# Designing a minibinder for PSEEN4031

The target is the UPF0260 protein PSEEN4031 from Pseudomonas entomophila.

Target sequence: MNADTAPFWRRKTLDQLDSKEWESLCDGCGLCCLQKLEDEEDNSVYYTSIACKLLDLQTCQCSDYPNRFKHVPDCIQLTPGKADQFKWLPPTCGYRLVSEGQDLPAWHHLVSGDRTQVHEQRISRSGRMLSENDVDEDDWEDHLIFRAG

Starting binder sequence: QKKSKAAEARRIKLKEPYKAIALITQKVEKEEREGKKLSDDERDLKILARILEEKNNKKYVETYLKMLEAKGGIEAFFRNKSLYSRVIKILNQ

Modelled complex:
């Protein structure tokens, strides 16, 4: 494959993507909807398996995406202008990877053609999360799953 | 409680054993997806982490972490395969 046929995420910067290209970078993992904790001692950021109250724990999709900010004022909003904040996204997130000049992984639907790979490869935590409605916030620290930054 | 503006994350002092398990699991899973061959110890830790996670049993996790601290932390666990066997027996009772 020569440079003229390279996929858009290898040829374009984030600000050059149209809306369909931008939206297609999302792998559907739902990890960005998991609660984060920052360690006071070294400022490292860890994700927990404790999910936003709006996240469907099986499908990993927001149950009310259009009104999410009404219910969750601090919900993440990704735009190309915020790329300097992408280091706090999950390490597998397509927006983070492309912003760092990296390629998309083989399981990403844009590479594999298969939207189920994010679940089959256990990138998502489908069925392995607890809703924040069911876990006392003081207990979140017991549920760390990965470090993001 | 204090919230980090940059990360939009709650700031707390995190417990070292929980951080260690998360980091080891993350490292092993990344290497596996990249096609790298895992050491026997890394493979055993991945299996253990999945068993503890899939049982969704916080008490087993807490007991396991106390055992790690009593054995000198996560490094002692890597060198002591008998801890792996004992956790497996507990899970398979």
């Amino acid at each position: 494959m020569n440079a003229d046929t390279a996929p858009f995420w290898r040829r374009k910067t984030l600000d050059q993507l149209d809306s369909k290209e931008w939206e297609s970078l999302c792998d559907g993992c739902g990890l960005c909807c998991l609660q984060k904790l920052e360690d006071e001692e070294d400022n490292s950021v860890y994700y927990t398996s404790i999910a936003c109250k709006l996240l469907d724990l099986q499908t990993c999709q927001c149950s009310d995406y259009p009104n999410r900010f009404k219910h969750v004022p601090d919900c993440i909003q990704l735009t190309p202008g915020k790329a300097d904040q992408f280091k706090w996204l999950p390490p597998t997130c397509g927006y983070r990877l492309v912003s760092e000049g990296q390629d998309l992984p083989a399981w990403h639907h844009l590479v594999s053609g298969d939207r189920t790979q994010v679940h089959e490869q256990r990138i998502s935590r489908s069925g392995r999360m607890l809703s924040e409605n069911d876990v006392d916030e003081d207990d979140w620290e017991d549920h760390l799953i990965f470090r993001a930054g | 409680q204090k919230k980090s503006k940059a990360a939009e994350a709650r700031r707390i002092k995190l417990k070292e054993p929980y951080k260690a398990i998360a980091l080891i699991t993350q490292k092993v899973e990344k290497e596996e997806r990249e096609g790298k061959k895992l050491s026997d110890d890394e493979r055993d830790l991945k299996i253990l982490a999945r068993i503890l996670e899939e049982k969704n049993n916080k008490k087993y996790v807490e007991t396991y972490l106390k055992m790690l601290e009593a054995k000198g932390g996560i490094e002692a666990f890597f060198r002591n395969k008998s801890l792996y066997s004992r956790v497996i027996k507990i899970l398979n009772q």

All structures and binding outcomes here are model predictions, so experiments might show something different.

## Trial 1

Q: Binder loop residue E8 only grazes target K36 and D74. How does E to N at position 8 compare with the starting design, our first baseline?

A: It probably matches the baseline and is not kept. N8 hydrogen-bonds to the backbone of target D74, with no clear net benefit.

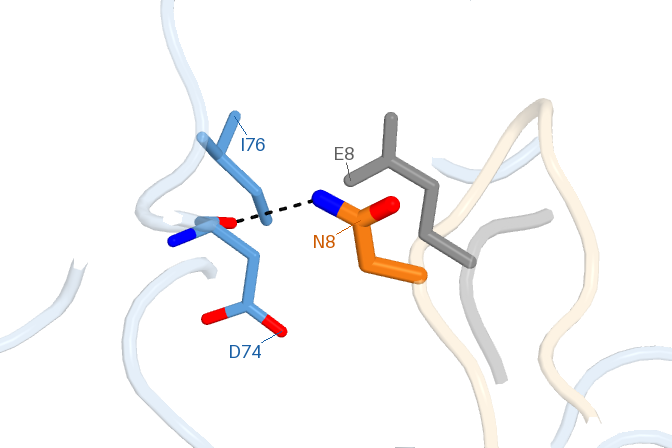
E to N at position 8 near target D74 and I76, with the old side chain gray, the new one orange and target residues blue. Each close-up shows one of several predicted models, with close polar atoms joined by dashes; the text follows the consensus of the predictions, so the two can differ.

## Trial 2

Q: Q1, at the binder's tip, brushes target E137. Is Q to R at position 1 an improvement or a regression?

A: Neither; predicted binding is on par, and the baseline stays. R1 forms a salt bridge with target E137, perhaps too exposed to be worth much.

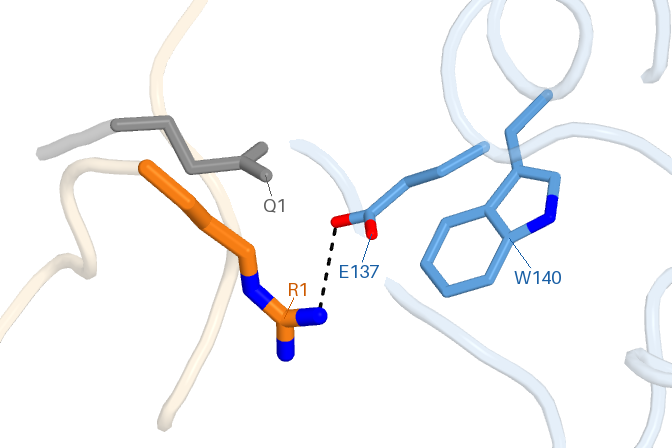
Q to R at position 1, with target E137 and W140.

## Trial 3

Q: Binder strand residue R11 salt-bridges target E38 and hydrogen-bonds to N43 and the E40 backbone. In helix 1, binder Y18 touches target D142 and L144, and binder A22 touches target Y46, L144 and I145. Do R to N at position 11, Y to L at position 18 and A to W at position 22 improve binding?

A: No, predicted binding is far worse, and the set is dropped. No reliable bound arrangement emerges, so lost polar contacts and crowding by tryptophan are only possible explanations.

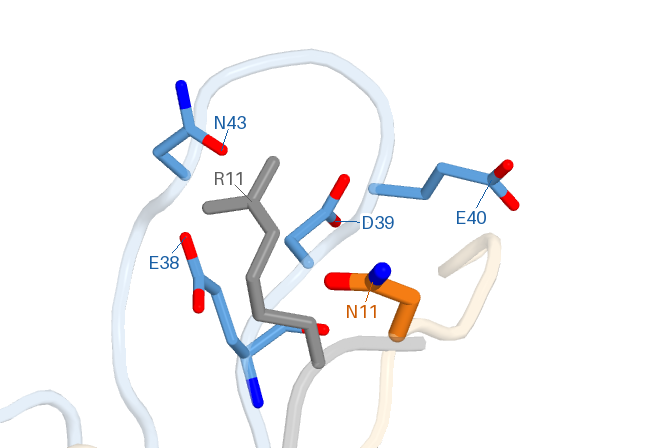
R to N at position 11, with target E38, D39, E40 and N43.

## Trial 4

Q: Binder strand residue R10 lies against target L37, pairs backbones with E38 and salt-bridges E137 and D138. Does R to D at position 10 lose or gain affinity?

A: Neither gain nor loss is predicted, so the baseline stands. D10 puts a like charge near target E137, but its backbone bonds to target K36 and E38. That strand pairing may matter more than the salt bridges.

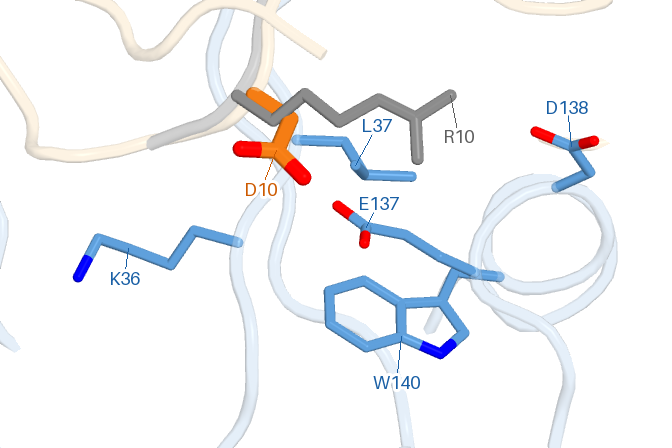
R to D at position 10, with target K36, L37, E137 and D138.

## Trial 5

Q: Binder G73, in helix 4, has no lasting target contact. Could G to A at position 73 cost some grip?

A: No, the predicted grip tightens, and this becomes the baseline. A73 makes no lasting contact either, but the pose shifts, adding backbone hydrogen bonds from binder R10 to target K36 and binder L14 to target D39. Alanine favors helices more than glycine does, so it may help by steadying the fold.

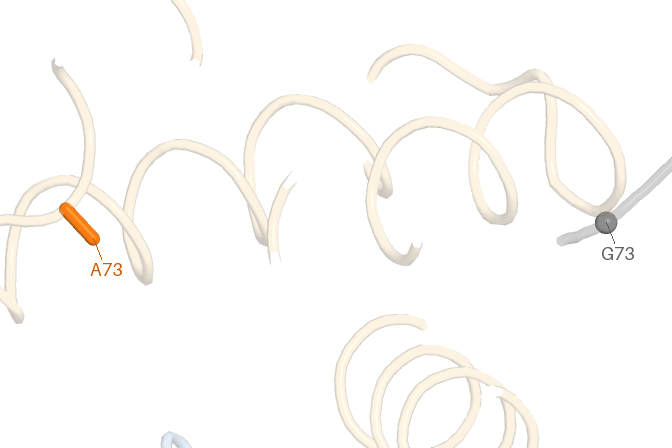
G to A at position 73, with the old binder laid onto the new pose and no target residue close enough to draw.

## Trial 6

Q: In the binder's opening loop, K2 has no steady partner and A7 skims target D74 and I76. Binder A22 meets target Y46, L144 and I145. Do K to I at position 2, A to H at position 7 and A to W at position 22 tighten or loosen the complex?

A: They loosen the modelled complex and are discarded. In a shifted pose, I2 and H7 reach a cysteine-rich patch around target C33, while W22 touches target Y46 and I145 through R147. Binder R10 loses contacts with target L37, E137 and D138, so the new contacts may come at the expense of better ones.

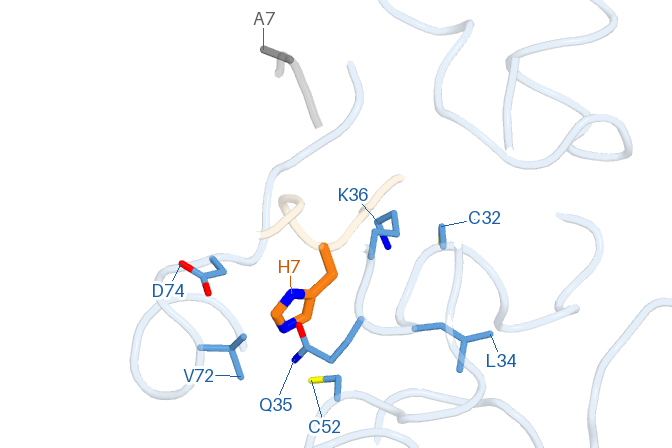
A to H at position 7 near target C32, Q35, K36, C52 and D74, with the old binder laid onto the new pose.

## Trial 7

Q: Binder loop residue L14 nestles among target L37, D39, Y46 and L144. In helix 1, binder Y18 contacts target E141 and D142, and binder R33 contacts target R122 and I123. How do L to Y at position 14, Y to R at position 18 and R to L at position 33 affect the binder?

A: The variant probably underperforms the baseline by a wide margin and is dropped. Its placement is too uncertain to assign contacts. Tyrosine may overfill the leucine's niche, but any of the substitutions could be responsible.

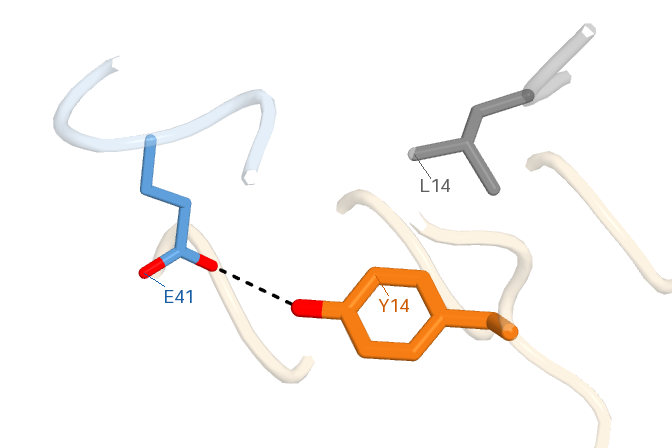
L to Y at position 14 near target E41, with the old binder laid onto the new pose.

## Trial 8

Q: Neither binder E8 nor K71, in helix 3, now holds a target contact. Are E to N at position 8 and K to R at position 71 an improvement or a regression?

A: A predicted improvement, and both enter the baseline. N8 hydrogen-bonds to the target D74 backbone, R71 grazes target H143, and binder K66 gains a salt bridge with target D142. N8 alone is neutral in trial 1, which suggests a role for R71 or the combination, though the baseline has changed since.

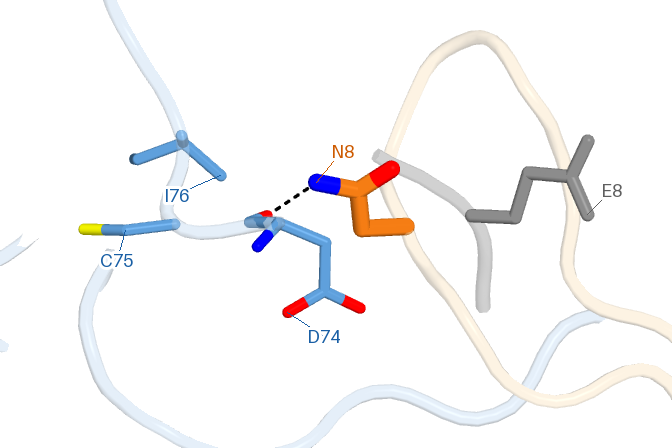
E to N at position 8, with target D74, C75 and I76.

## Trial 9

Q: Binder R10 pairs backbones with target K36 and E38, touches L37 and salt-bridges E137 and D138. Does R to K at position 10 make it bind better?

A: No, predicted binding stays about the same, and R10 remains. Lysine preserves the pairing, packing and salt bridges, which plausibly explains the tie.

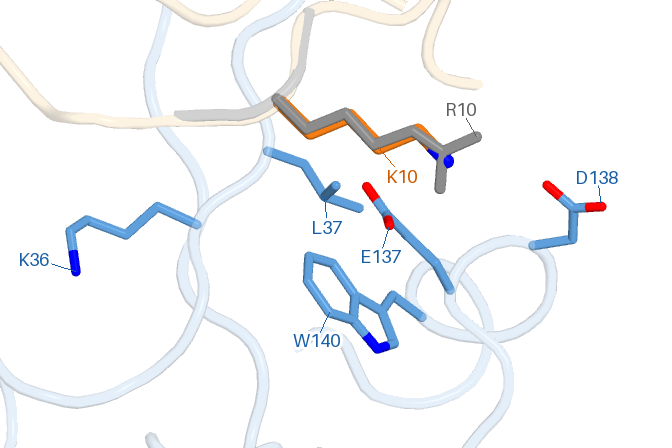
R to K at position 10, with target K36, L37, E137 and D138.

## Trial 10

Q: Binder Q26, in helix 1, rests against target F146 and hydrogen-bonds to the R147 backbone. Binder loop residue K37 bonds to the target E120 backbone. Is affinity lost or gained with Q to V at position 26 and K to R at position 37?

A: Predicted affinity falls, and neither is kept. R37 retains its bond and adds one to target Q121. V26 still touches target F146 but cannot supply glutamine's hydrogen bond, a possible cause of the loss.

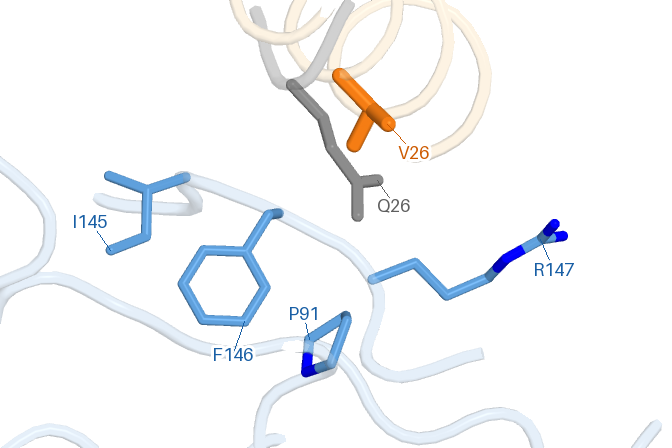
Q to V at position 26, with target P91, I145, F146 and R147.

## Trial 11

Q: Given binder K37's bond to the target E120 backbone, could K to P at position 37 weaken the grip?

A: No, the modelled grip stays as before, as does the baseline. P37 has no lasting target contact, suggesting that this bond is dispensable.

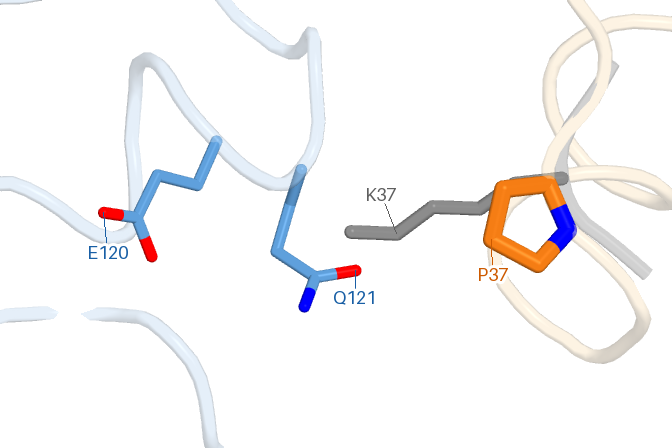
K to P at position 37, with target E120 and Q121.

## Trial 12

Q: Among the binder's loop residues, A7 touches target W88, while K5 and N56 lack steady partners. Do K to E at position 5, A to P at position 7 and N to S at position 56 tighten or loosen the complex?

A: They tighten the modelled complex and join the baseline. E5 meets target Q85 and bonds through its backbone to target W88. P7 keeps the W88 contact, and S56 remains unengaged. Proline may stiffen the loop in a useful shape, but no substitution can take sole credit.

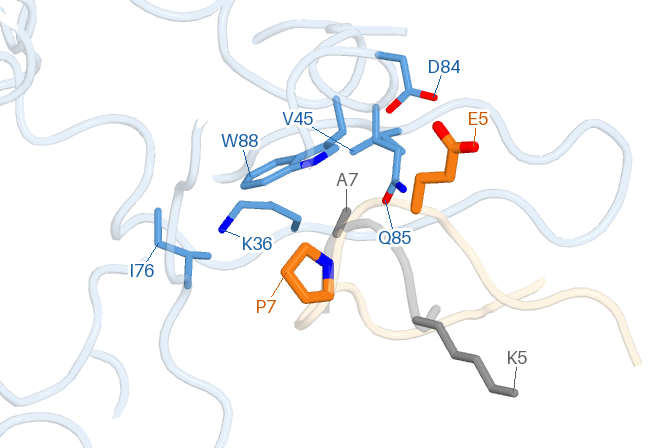
A to P at position 7 and K to E at position 5, with target V45, D84, Q85 and W88.

## Trial 13

Q: Binder A22 touches target Y46, and binder Q26 engages target F146 and R147. How do A to F at position 22 and Q to S at position 26 compare with the baseline?

A: The pair probably falls far short and is rejected. F22 spreads across target Y46 and L144 through F146, while S26 loses contact. Binder R10 and L14 both leave target L37, suggesting that the larger ring, the lost glutamine or both disturb the wider fit.

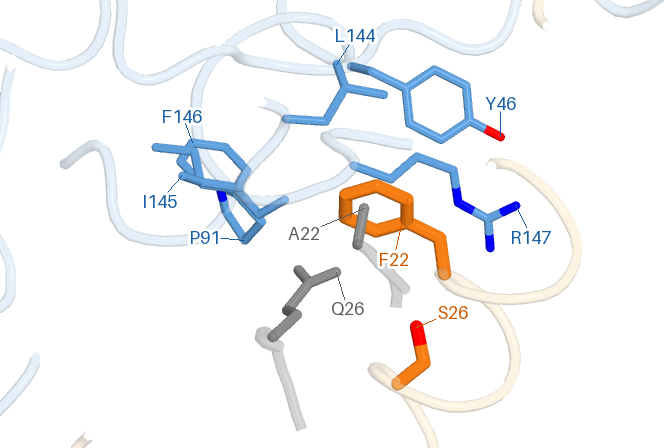
A to F at position 22 and Q to S at position 26, with target Y46 and L144 through R147.

## Trial 14

Q: Binder K37 now lies against the similarly charged target R122; binder A20 in helix 1 and N57 in a loop have no regular contacts. Are A to E at position 20, K to P at position 37 and N to D at position 57 an improvement or a regression?

A: Neither; computed binding is on par, and the baseline holds. None of the new residues steadily engages the target, and removing the like-charge pairing brings no apparent net benefit.

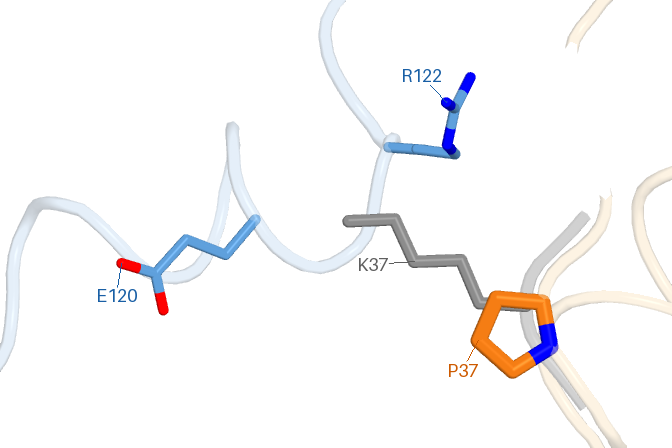
K to P at position 37, with target E120 and R122.

## Trial 15

Q: Binder I51, F78 and I90, in helices 2, 4 and 5, make no sustained target contact. Do I to V at position 51, F to L at position 78 and I to V at position 90 help binding?

A: No, predicted binding barely changes, and they are not adopted. The smaller side chains also stay off the interface and presumably remain hydrophobic enough to preserve the fold.

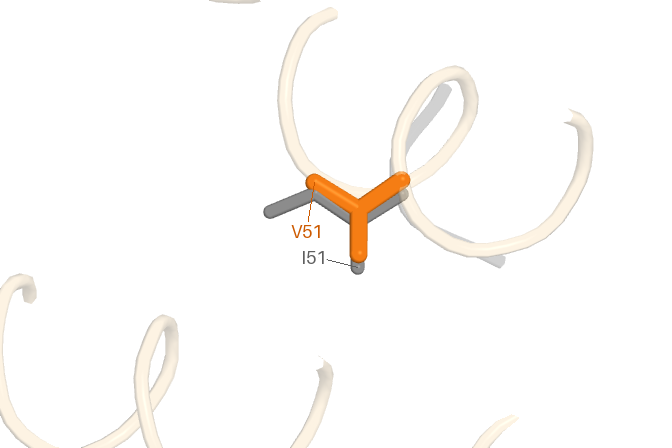
I to V at position 51, with no target residue close enough to draw.

## Trial 16

Q: Binder L23 in helix 1 touches target R147, binder R43 in helix 2 sits near target R122 and R128, and binder A70 in helix 3 grazes target L130, D142 and H143. Do L to E at position 23, R to E at position 43 and A to K at position 70 lose or gain affinity?

A: They lose predicted affinity and are dropped. Yet each forms salt bridges: E23 with target R147, E43 with target R122 and R128, and K70 with target D139. Stripping water from these charges may cost more than pairing repays, and binder M67 also loses contact with target L144.

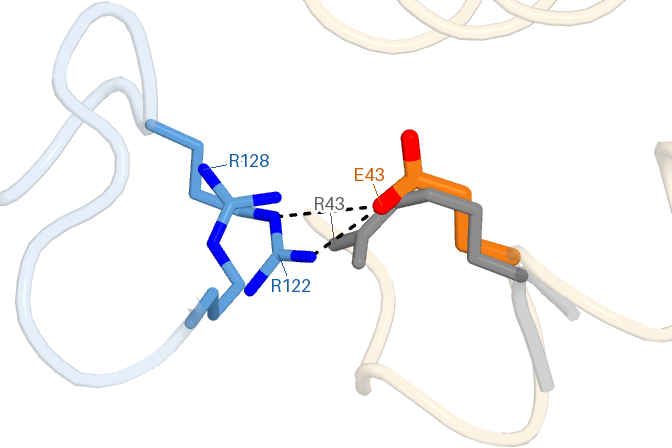
R to E at position 43, with target R122 and R128.

## Trial 17

Q: Binder L14 contacts target L37, D39, Y46 and E141. In helix 1, binder L23 touches target R147, and binder E29 salt-bridges target R125. Could L to H at position 14, L to Y at position 23 and E to D at position 29 cost some grip?

A: Yes, the predicted grip loosens greatly, so the baseline stays. H14 keeps its neighbors and hydrogen-bonds to target D39, but Y23 disengages, and D29 loses the bridge and only brushes target I145. Polar histidine may suit its partly oily niche poorly, though its effect is not isolated.

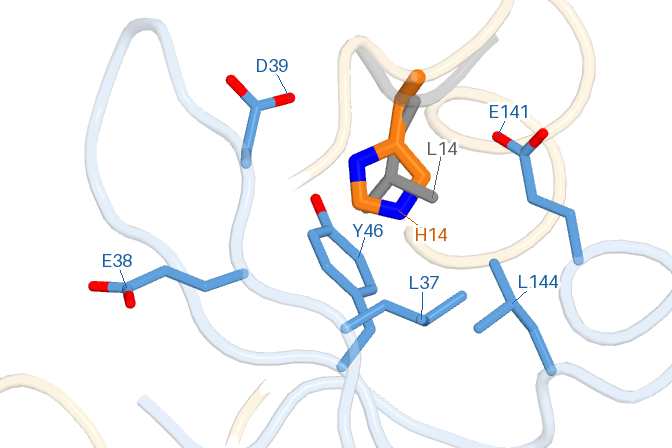
L to H at position 14, with target L37, D39, Y46 and E141.

## Trial 18

Q: Binder T25, in helix 1, leans on target I145. Does T to D at position 25 tighten or loosen the complex?

A: Neither; modelled binding is about the same, and T25 stays. D25 still touches target I145, suggesting a tolerant spot at the interface edge.

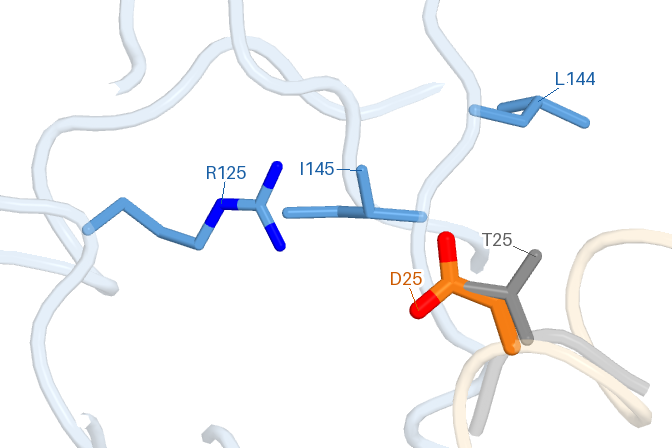
T to D at position 25, with target R125, L144 and I145.

## Trial 19

Q: Binder P7 rests against target W88. How does P to Y at position 7 compare with the baseline?

A: It probably matches it and is not kept. Y7 touches target V45 and W88 and hydrogen-bonds to target E38. Binder A6 loses its own contacts with V45 and W88, so the changes may cancel.

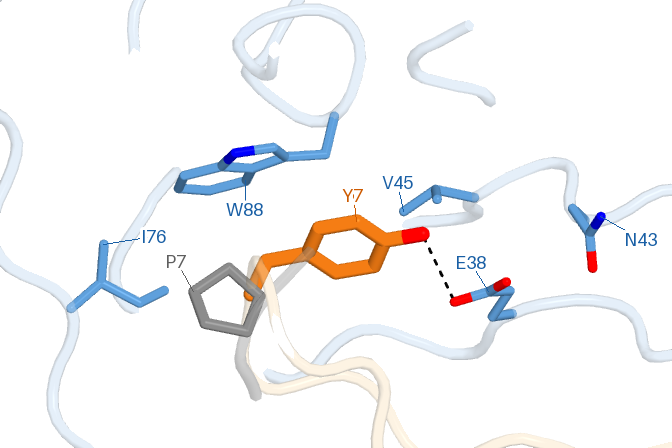
P to Y at position 7, with target E38, V45 and W88.

## What the predictions favor

The best design comes from trial 12 and is predicted to bind far better than the start. It carries K to E at position 5, A to P at position 7, E to N at position 8, N to S at position 56, K to R at position 71 and G to A at position 73.

Final binder sequence: QKKSEAPNARRIKLKEPYKAIALITQKVEKEEREGKKLSDDERDLKILARILEEKSNKKYVETYLKMLEARGAIEAFFRNKSLYSRVIKILNQ

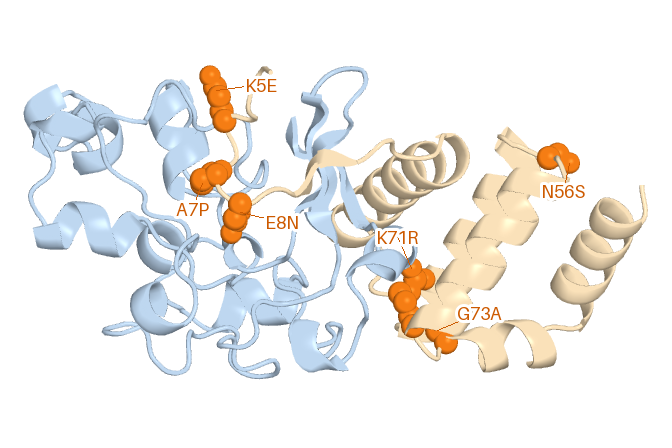
The final complex, with the target pale blue, the binder pale orange and side chains that differ from the start as orange spheres.

The predictions favor a binder strand at positions 10 to 12 that pairs with the backbone of target K36, E38 and E40. Position 10 tolerates R, K or D. Ahead of the strand, the loop lies against target Q85 and W88, with P or Y serving equally at position 7. Away from the interface, alanine is preferred to glycine at position 73.

The best design also keeps binder R11 for target E38, aliphatic L14 for target L37 and Y46, and aromatic Y18 for target E141 and D142. Small A22, hydrophobic L23 and long, polar Q26 on the binder face target Y46, F146 and R147. Every variant that alters these binder positions fares worse, though always with several substitutions at once. The predictions therefore favor preserving this fit, and avoiding bulky rings at position 22, shorter side chains at position 26 and charges added merely to make more salt bridges.